Interviewer: A tryptophan lies among several leucines at this site on the ribonuclease VapC, with arginines and glutamates around the edges. Against it sits a minibinder of three helices.

The target sequence is: MILVDTSIWIDHLRRGDRQLATLLEAGEVVCHPFVIGELACGRLARRRVILELLHALPRTGQAEHDEILMFIEERRLDGGGIGLIDAHILWAAVTQSHELWTRDARLRRIASRLGVAFGKG

The starting binder is: SREIELKEAAGEEVIEIIAESKNMKEAPRRSIKLEKSFVEEHAESGEQADQYRARFALMVGAGQAAVARRRAQ

Folding the sequences together gives this model.
Amino acid sequence: MILVDTSIWIDHLRRGDRQLATLLEAGEVVCHPFVIGELACGRLARRRVILELLHALPRTGQAEHDEILMFIEERRLDGGGIGLIDAHILWAAVTQSHELWTRDARLRRIASRLGVAFGKG
Amino acid sequence: SREIELKEAAGEEVIEIIAESKNMKEAPRRSIKLEKSFVEEHAESGEQADQYRARFALMVGAGQAAVARRRAQ
Repeated sequence: MILVDTSIWIDHLRRGDRQLATLLEAGEVVCHPFVIGELACGRLARRRVILELLHALPRTGQAEHDEILMFIEERRLDGGGIGLIDAHILWAAVTQSHELWTRDARLRRIASRLGVAFGKG
Repeated sequence: SREIELKEAAGEEVIEIIAESKNMKEAPRRSIKLEKSFVEEHAESGEQADQYRARFALMVGAGQAAVARRRAQ
């Protein structure tokens, strides 16, 4: 499935994204719990409705803390300019066979290296 | 409350169209009609129209996930 990062969700909720709408309507979108958490920390118009709809989407698994630390080391994610939530998103894409859609150049480059990047970038 | 009720009702119609559709070509056409009605009922500007279209797509995705869960039981 397609795992969509936080920045793409923000753009979609504010002004729409045709590609995300197509993927949603095709049932191809999966959501990471920490992406929902990041959205919940922001300003959401119609917060309660949007969070309920996001929680109703298919959901990825979530790494245990020690699992993510091992993943960061094994896949050499340190020093690549990504944060902890990005590492969790990559872990879910790699271990659960999802493609990661991101517009962040550093995260996309790492996703490509791991063989999980969605689309042309 | 009232906005939540309207969105829940529209979501239920989308779920019913997807669940009842035996022809995938018909499901997209019926969803397009529901989208237009949803946007016309709520949006007062072009900017709002884009926001409501985005919310409708999310409602469709949530509805498909709900149907898939019921079929797996």

How do we judge a swap?

Designer: Each candidate is compared with the parent, meaning the best design so far. All the structures and outcomes are computed predictions about the interface, not measurements.

Interviewer: What happens with A62F? Binder Ala62, on helix 3, only grazes target Leu53, Ala56 and Leu57.

Designer: The calculation strongly disfavors it and gives no reliable placement for the binder. The neighbors are hydrophobic, but probably leave too little room for a ring.

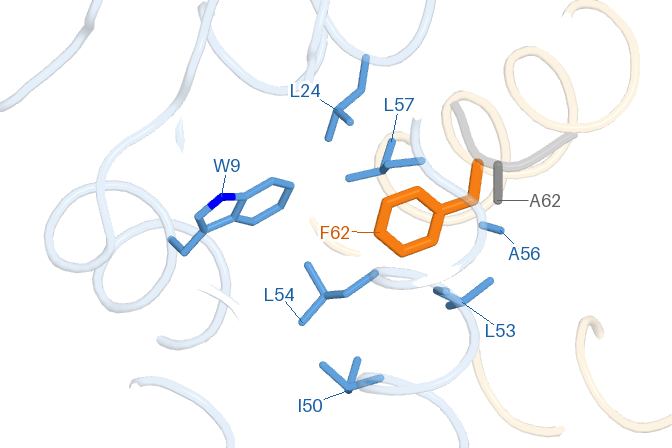
A62F near target Leu53, Ala56 and Leu57, with the old side chain gray, the new one orange and target residues blue. Each close-up shows one of several predicted models, with close polar atoms joined by dashes; the text counts only contacts that most of the models share.

Interviewer: And A57W+V60R? On the same helix, Ala57 rests against target Ala21 and Leu24, and Val60 against target Glu25.

Designer: The pair is disfavored, and its docking is uncertain. Arginine could complement the glutamate while tryptophan may crowd its neighbors, but their effects can't be separated.

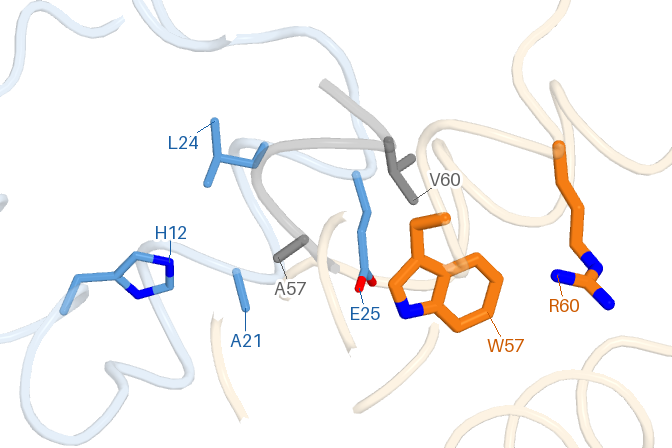
A57W+V60R superimposed on the parent's pose, beside target Ala21, Leu24 and Glu25.

Interviewer: Take A54S+R69T. Binder Ala54 lies against target His12 and hydrogen bonds to it through the backbone. Binder Arg69 bonds to the backbone of target Ala56.

Designer: This is strongly disfavored, with no dependable pose. Threonine is probably too short to keep arginine's hydrogen bond, though either swap could be responsible.

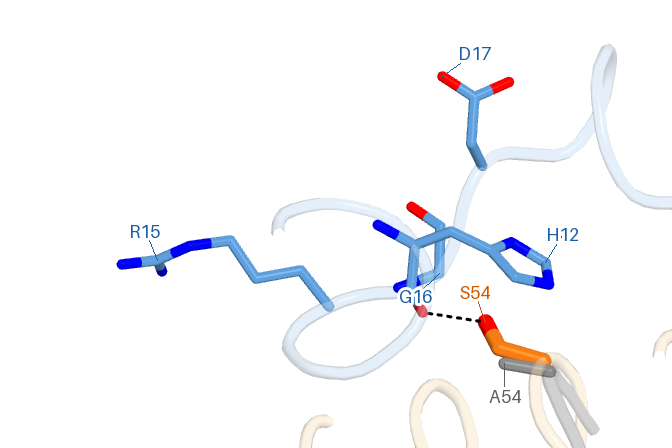
A54S beside target His12, Arg15 and Gly16.

Interviewer: How about Q64E? Binder Gln64 hydrogen bonds to the target backbone at Glu25 and Gly27.

Designer: The calculation disfavors it and cannot settle on a bound arrangement. Glutamine's amide can donate hydrogen bonds to backbone carbonyls. Glutamate presumably loses those bonds while bringing negative charge near target Glu25.

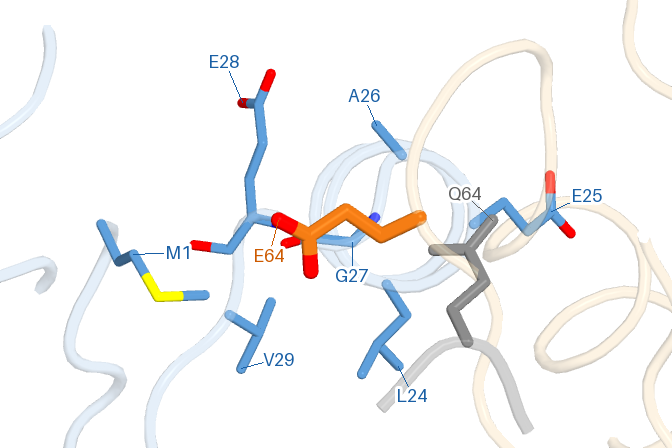
Q64E overlaid on the parent's pose, near target Glu25 and Gly27.

Interviewer: What of K7L+M24H? Lys7, on binder helix 1, brushes target Arg46 and Val49. Met24, on helix 2, has no consistent contact.

Designer: The pair is favored and becomes the parent. Binder Leu7 and Ile4 now lean on target Arg46, while binder Arg55 stops doing so. The new His24 skims target Glu25 and Ala26. Removing a positive charge beside an arginine may help, but neither swap is tested alone.

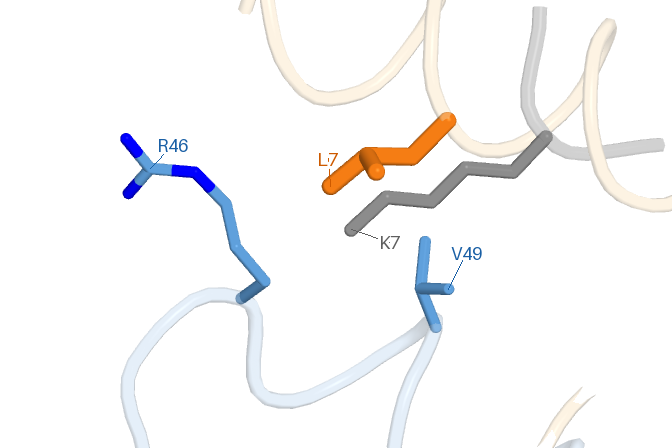
K7L beside target Arg46 and Val49.

Interviewer: Back on helix 3, L58E changes a leucine that contacts target Trp9, Leu24, Leu53, Leu54 and Leu57.

Designer: It is heavily disfavored, and no credible complex emerges. The likely cost is burying a charge in a hydrophobic pocket, with no partner to replace the water it sheds.

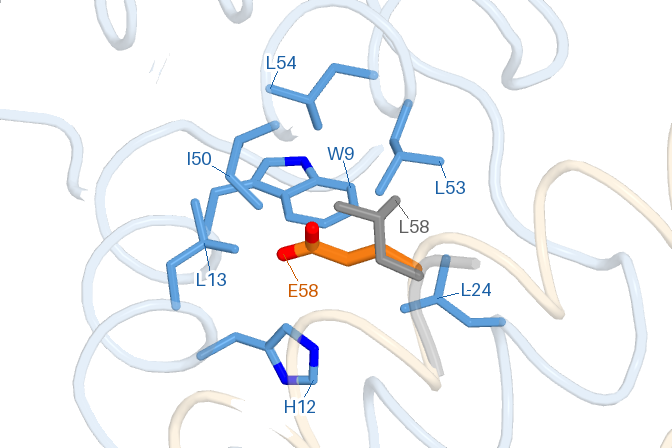
L58E placed on the parent's pose, among target Trp9, Leu24, Leu53 and Leu54.

Interviewer: And A54S+A62W? In this parent, Ala54 still meets target His12, and Ala62 sits against target Leu53.

Designer: The calculation strongly disfavors this candidate, leaving its placement unresolved. Crowding at binder position 62 would fit the phenylalanine result, although the serine may contribute.

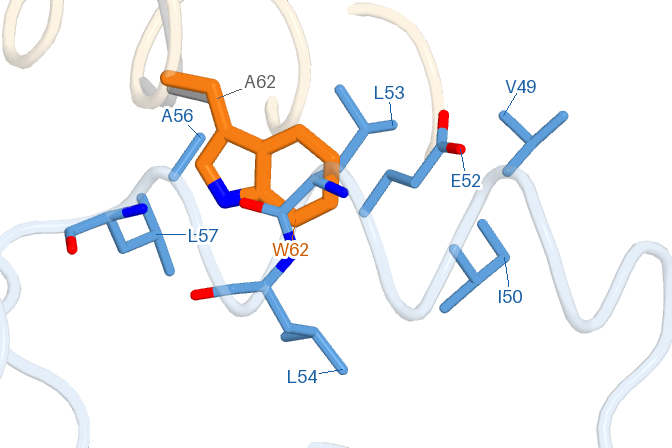
A62W overlaid on the parent's pose, near target Leu53, Ala56 and Leu57.

Interviewer: What does H24I do, given that histidine's light touch on target Glu25 and Ala26?

Designer: It comes out about level, so the parent stays. Isoleucine settles against target Ala26, while binder Ile4 loses its contact with target Arg46. The position seems to accept either side chain.

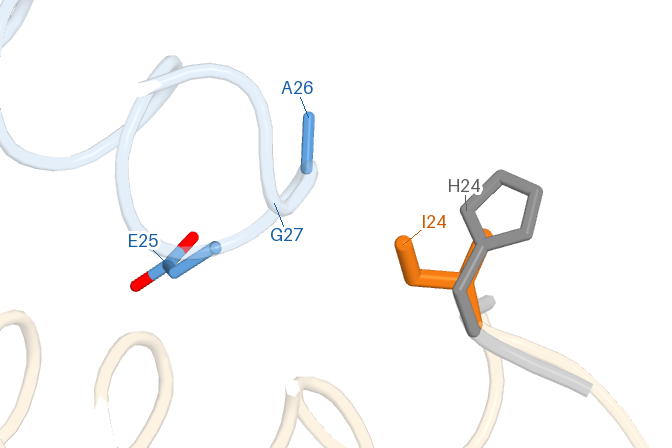
H24I beside target Glu25, Ala26 and Gly27.

Interviewer: Consider A57T+A65M. Binder Ala57 touches target Ala21 and Leu24, and binder Ala65 touches target Leu57 and Pro58.

Designer: That is strongly disfavored, without a trustworthy pose. Both swaps enlarge alanines that already reach the target, so either might push helix 3 away.

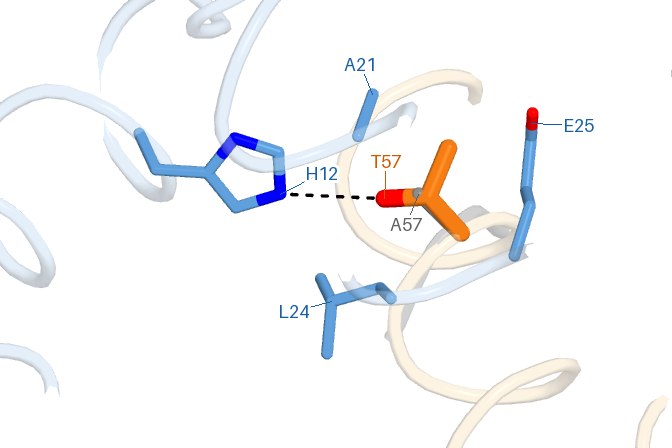
A57T near target Ala21 and Leu24.

Interviewer: And V60S, where the binder's valine lies against target Glu25?

Designer: It is disfavored. Serine keeps that contact and binder Arg55 returns to target Arg46, but binder Leu58 loses touch with target Leu24. Valine's bulk may help seat the helix over the pocket.

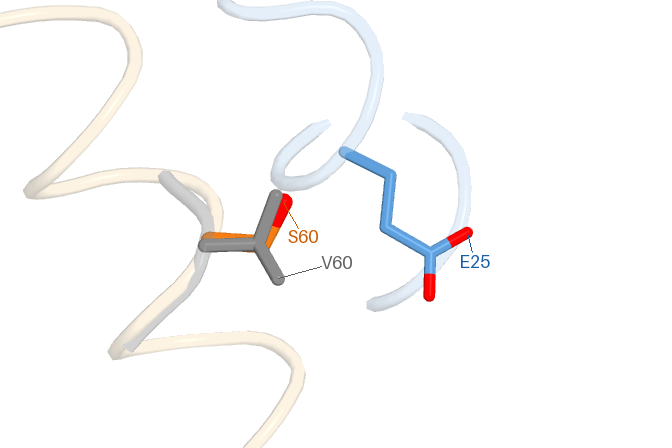
V60S beside target Glu25.

Interviewer: Pro28, on binder helix 2, also rests on target Glu25. How does P28L fare?

Designer: The calculation strongly favors it, and it joins the parent. Leucine meets the same glutamate, binder Ile4 gains target Val49, and binder Asp50 eases off target Arg15. Those shifts hardly explain so large a gain. Proline lacks the backbone hydrogen a helix uses for bonding, so leucine plausibly steadies helix 2.

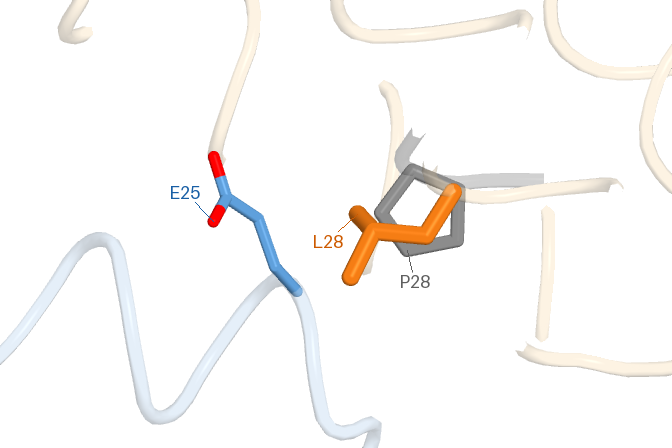
P28L beside target Glu25.

Interviewer: What about L7G+D50I? Binder Leu7 leans on target Arg46, while binder Asp50 just reaches target Arg15 and Gly16.

Designer: The combination is strongly disfavored. Isoleucine lies against target Arg15, but glycine makes no lasting contact, and binder Glu8 loses target Val49. Glycine may loosen helix 1, though the two swaps aren't separated.

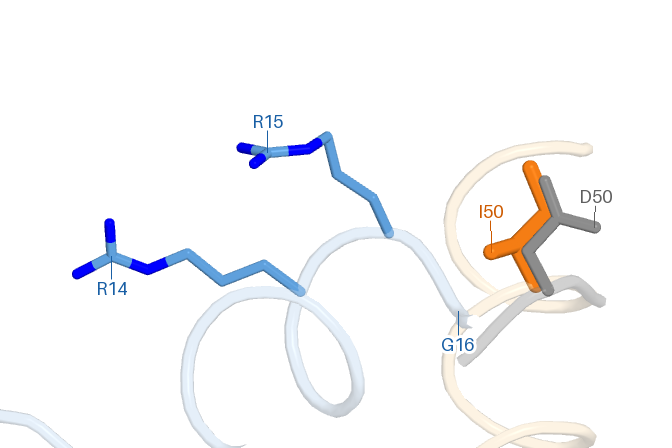
D50I near target Arg14, Arg15 and Gly16.

Interviewer: And I4Q, at a binder isoleucine touching target Val49?

Designer: The calculation has no real preference, so isoleucine stays. Glutamine contacts target Arg46 and Val49. Binder Arg55 moves away from that arginine's charge and bonds to the backbone of target Leu13. Position 4 apparently needn't be hydrophobic.

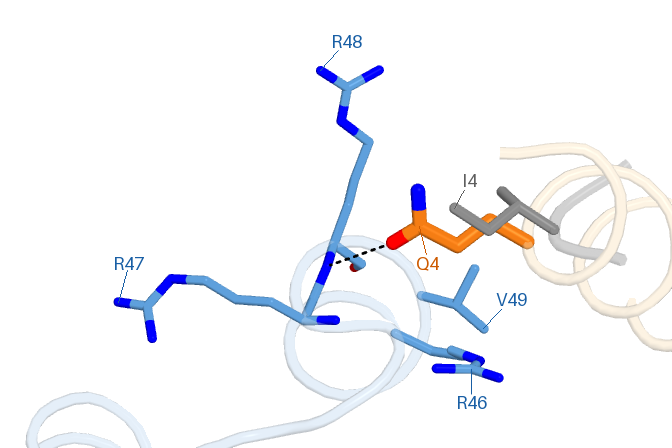
I4Q beside target Arg46 and Val49.

Interviewer: How does A54T go, at the alanine held against target His12?

Designer: It is strongly disfavored, and the binder's position becomes uncertain. Threonine branches right beside the backbone, which probably suits neither this close approach nor the helix.

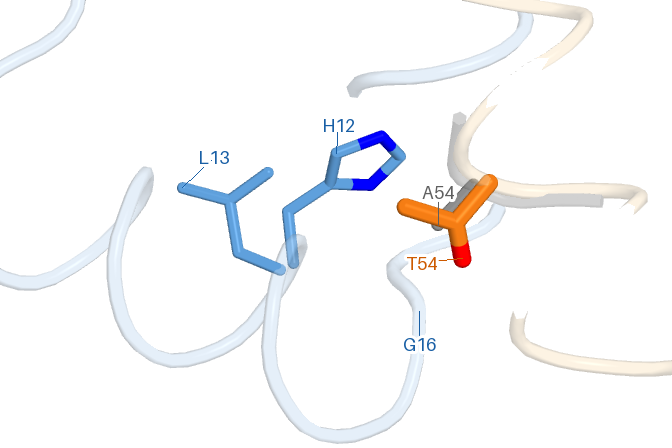
A54T near target His12, Leu13 and Gly16.

Interviewer: In R55I, the binder's arginine starts out touching target Ile50, close to target Arg46. What follows?

Designer: This swap is favored and carried forward. Isoleucine keeps the Ile50 contact, and binder Gln51 gains a hydrogen bond to target Arg46. Binder Leu7 and Asp50 pick up target Val49 and Arg15, respectively. The likely benefit is relief of charge repulsion, with a nonpolar side chain now facing a nonpolar partner.

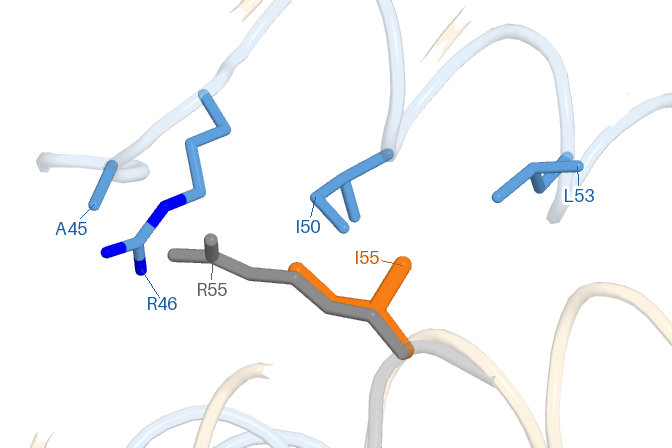
R55I beside target Arg46 and Ile50.

Interviewer: And E8V? Binder Glu8 forms a salt bridge with target Arg48, touches target Val49 and lies near target Glu52.

Designer: It is roughly a tie, and the parent is kept. Valine only grazes Val49. Losing an attraction and a repulsion together may cancel out.

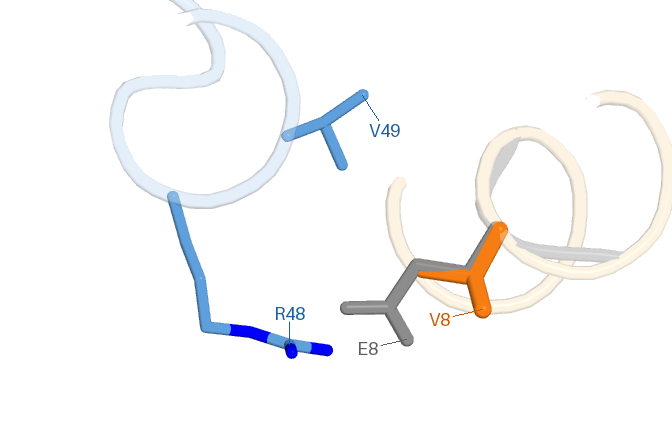
E8V near target Arg48 and Val49.

Interviewer: Take Q51W+L58F. Binder Gln51 bonds to target Arg46 and the backbone of target Arg14, while binder Leu58 fills the pocket at target Trp9.

Designer: The calculation disfavors the pair. Tryptophan bonds to the backbone of target Leu13 and lies on target Arg46, which loses its packing with binder Glu3 and Leu7. Phenylalanine stays in the pocket, trading target Leu24 for Leu13, and binder Asp50 leaves target Arg15. The lost glutamine bonds or either ring's bulk could be the cause.

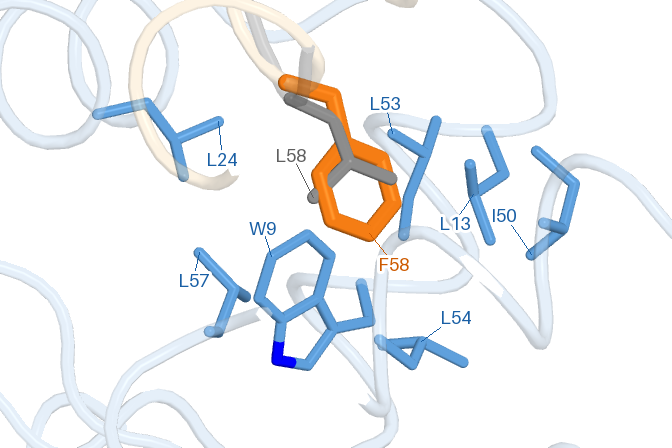
L58F among target Trp9, Leu13, Leu24, Leu53, Leu54 and Leu57.

Interviewer: What about Q48G+A54S? Binder Gln48 has only a glancing contact with target Arg46, and binder Ala54 remains against target His12.

Designer: It is neither favored nor disfavored, so the parent stands. Glycine has no regular contact. Serine keeps alanine's contacts and adds hydrogen bonds to the target backbone at His12 and Gly16. It seems to fit where threonine doesn't. That casts suspicion on R69T and A62W in the earlier serine pairs, although those had different parents.

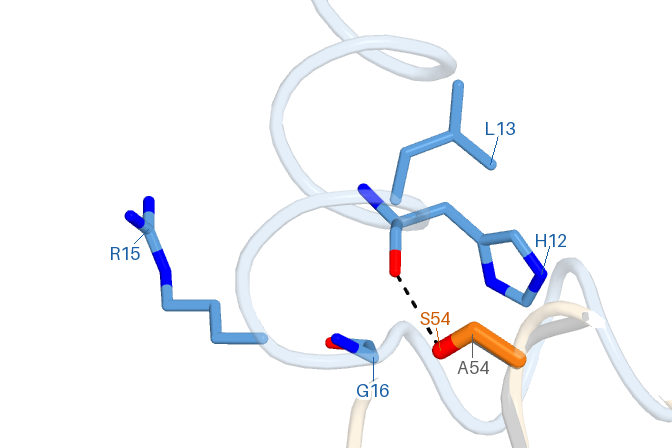
A54S beside target His12, Leu13 and Gly16.

Interviewer: And D50A, where the binder's aspartate lies along target Arg15?

Designer: The result is essentially unchanged, and aspartate stays. Alanine touches the same arginine, suggesting that the negative charge adds little here.

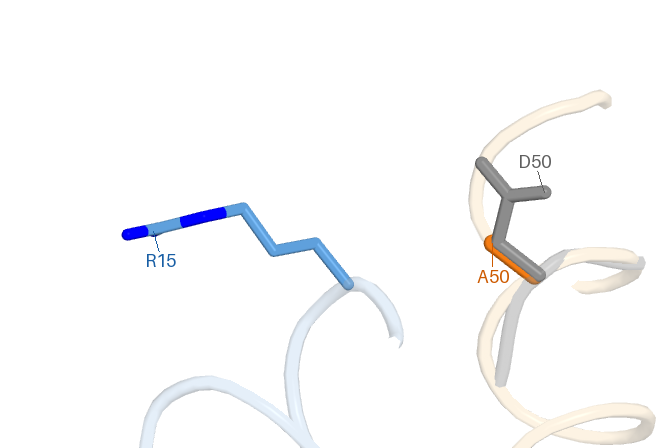
D50A beside target Arg15.

Interviewer: Which design ranks highest overall?

Designer: The one carrying K7L+M24H+P28L+R55I. It is strongly favored over the start, and its interface is predicted with confidence.

Its sequence is: SREIELLEAAGEEVIEIIAESKNHKEALRRSIKLEKSFVEEHAESGEQADQYRAIFALMVGAGQAAVARRRAQ

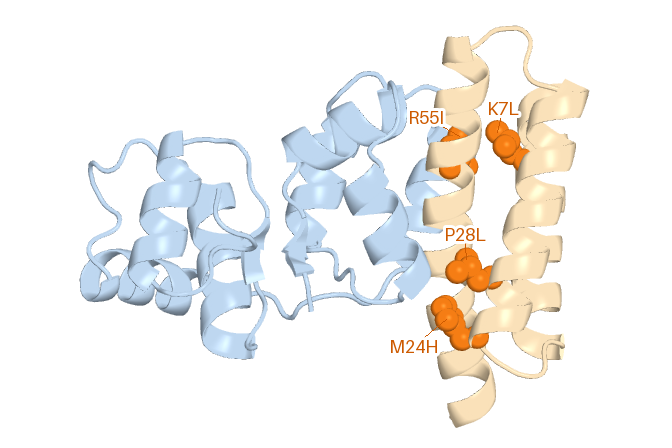
The whole final complex, with the target pale blue, the binder pale orange and the side chains of K7L+M24H+P28L+R55I as orange spheres.

Interviewer: So what does this target want from a binder?

Designer: The predictions favor an interface built on helix 3, with Leu58 in the pocket formed by target Trp9 and its surrounding leucines. Beside it, they prefer nonpolar side chains: Ile55 against target Ile50, and Val60 against target Glu25. They also favor small residues where the helix comes close, with alanine or perhaps serine at binder position 54 and alanine at 62. The same probably holds at 57 and 65, though that evidence comes from paired swaps.

Around this core, the favored design keeps hydrogen bond donors aimed at the target backbone: Gln64 and, less certainly, Gln51 and Arg69. On the other helices, the predictions prefer leucine to proline at binder position 28, and designs with Leu7 against target Arg46. Binder positions 4, 8, 24 and 50 look more permissive.

They argue against a charge in the pocket, a ring at 62, threonine at 54, an acid at 64, and an arginine at 55 facing the target's own Arg46.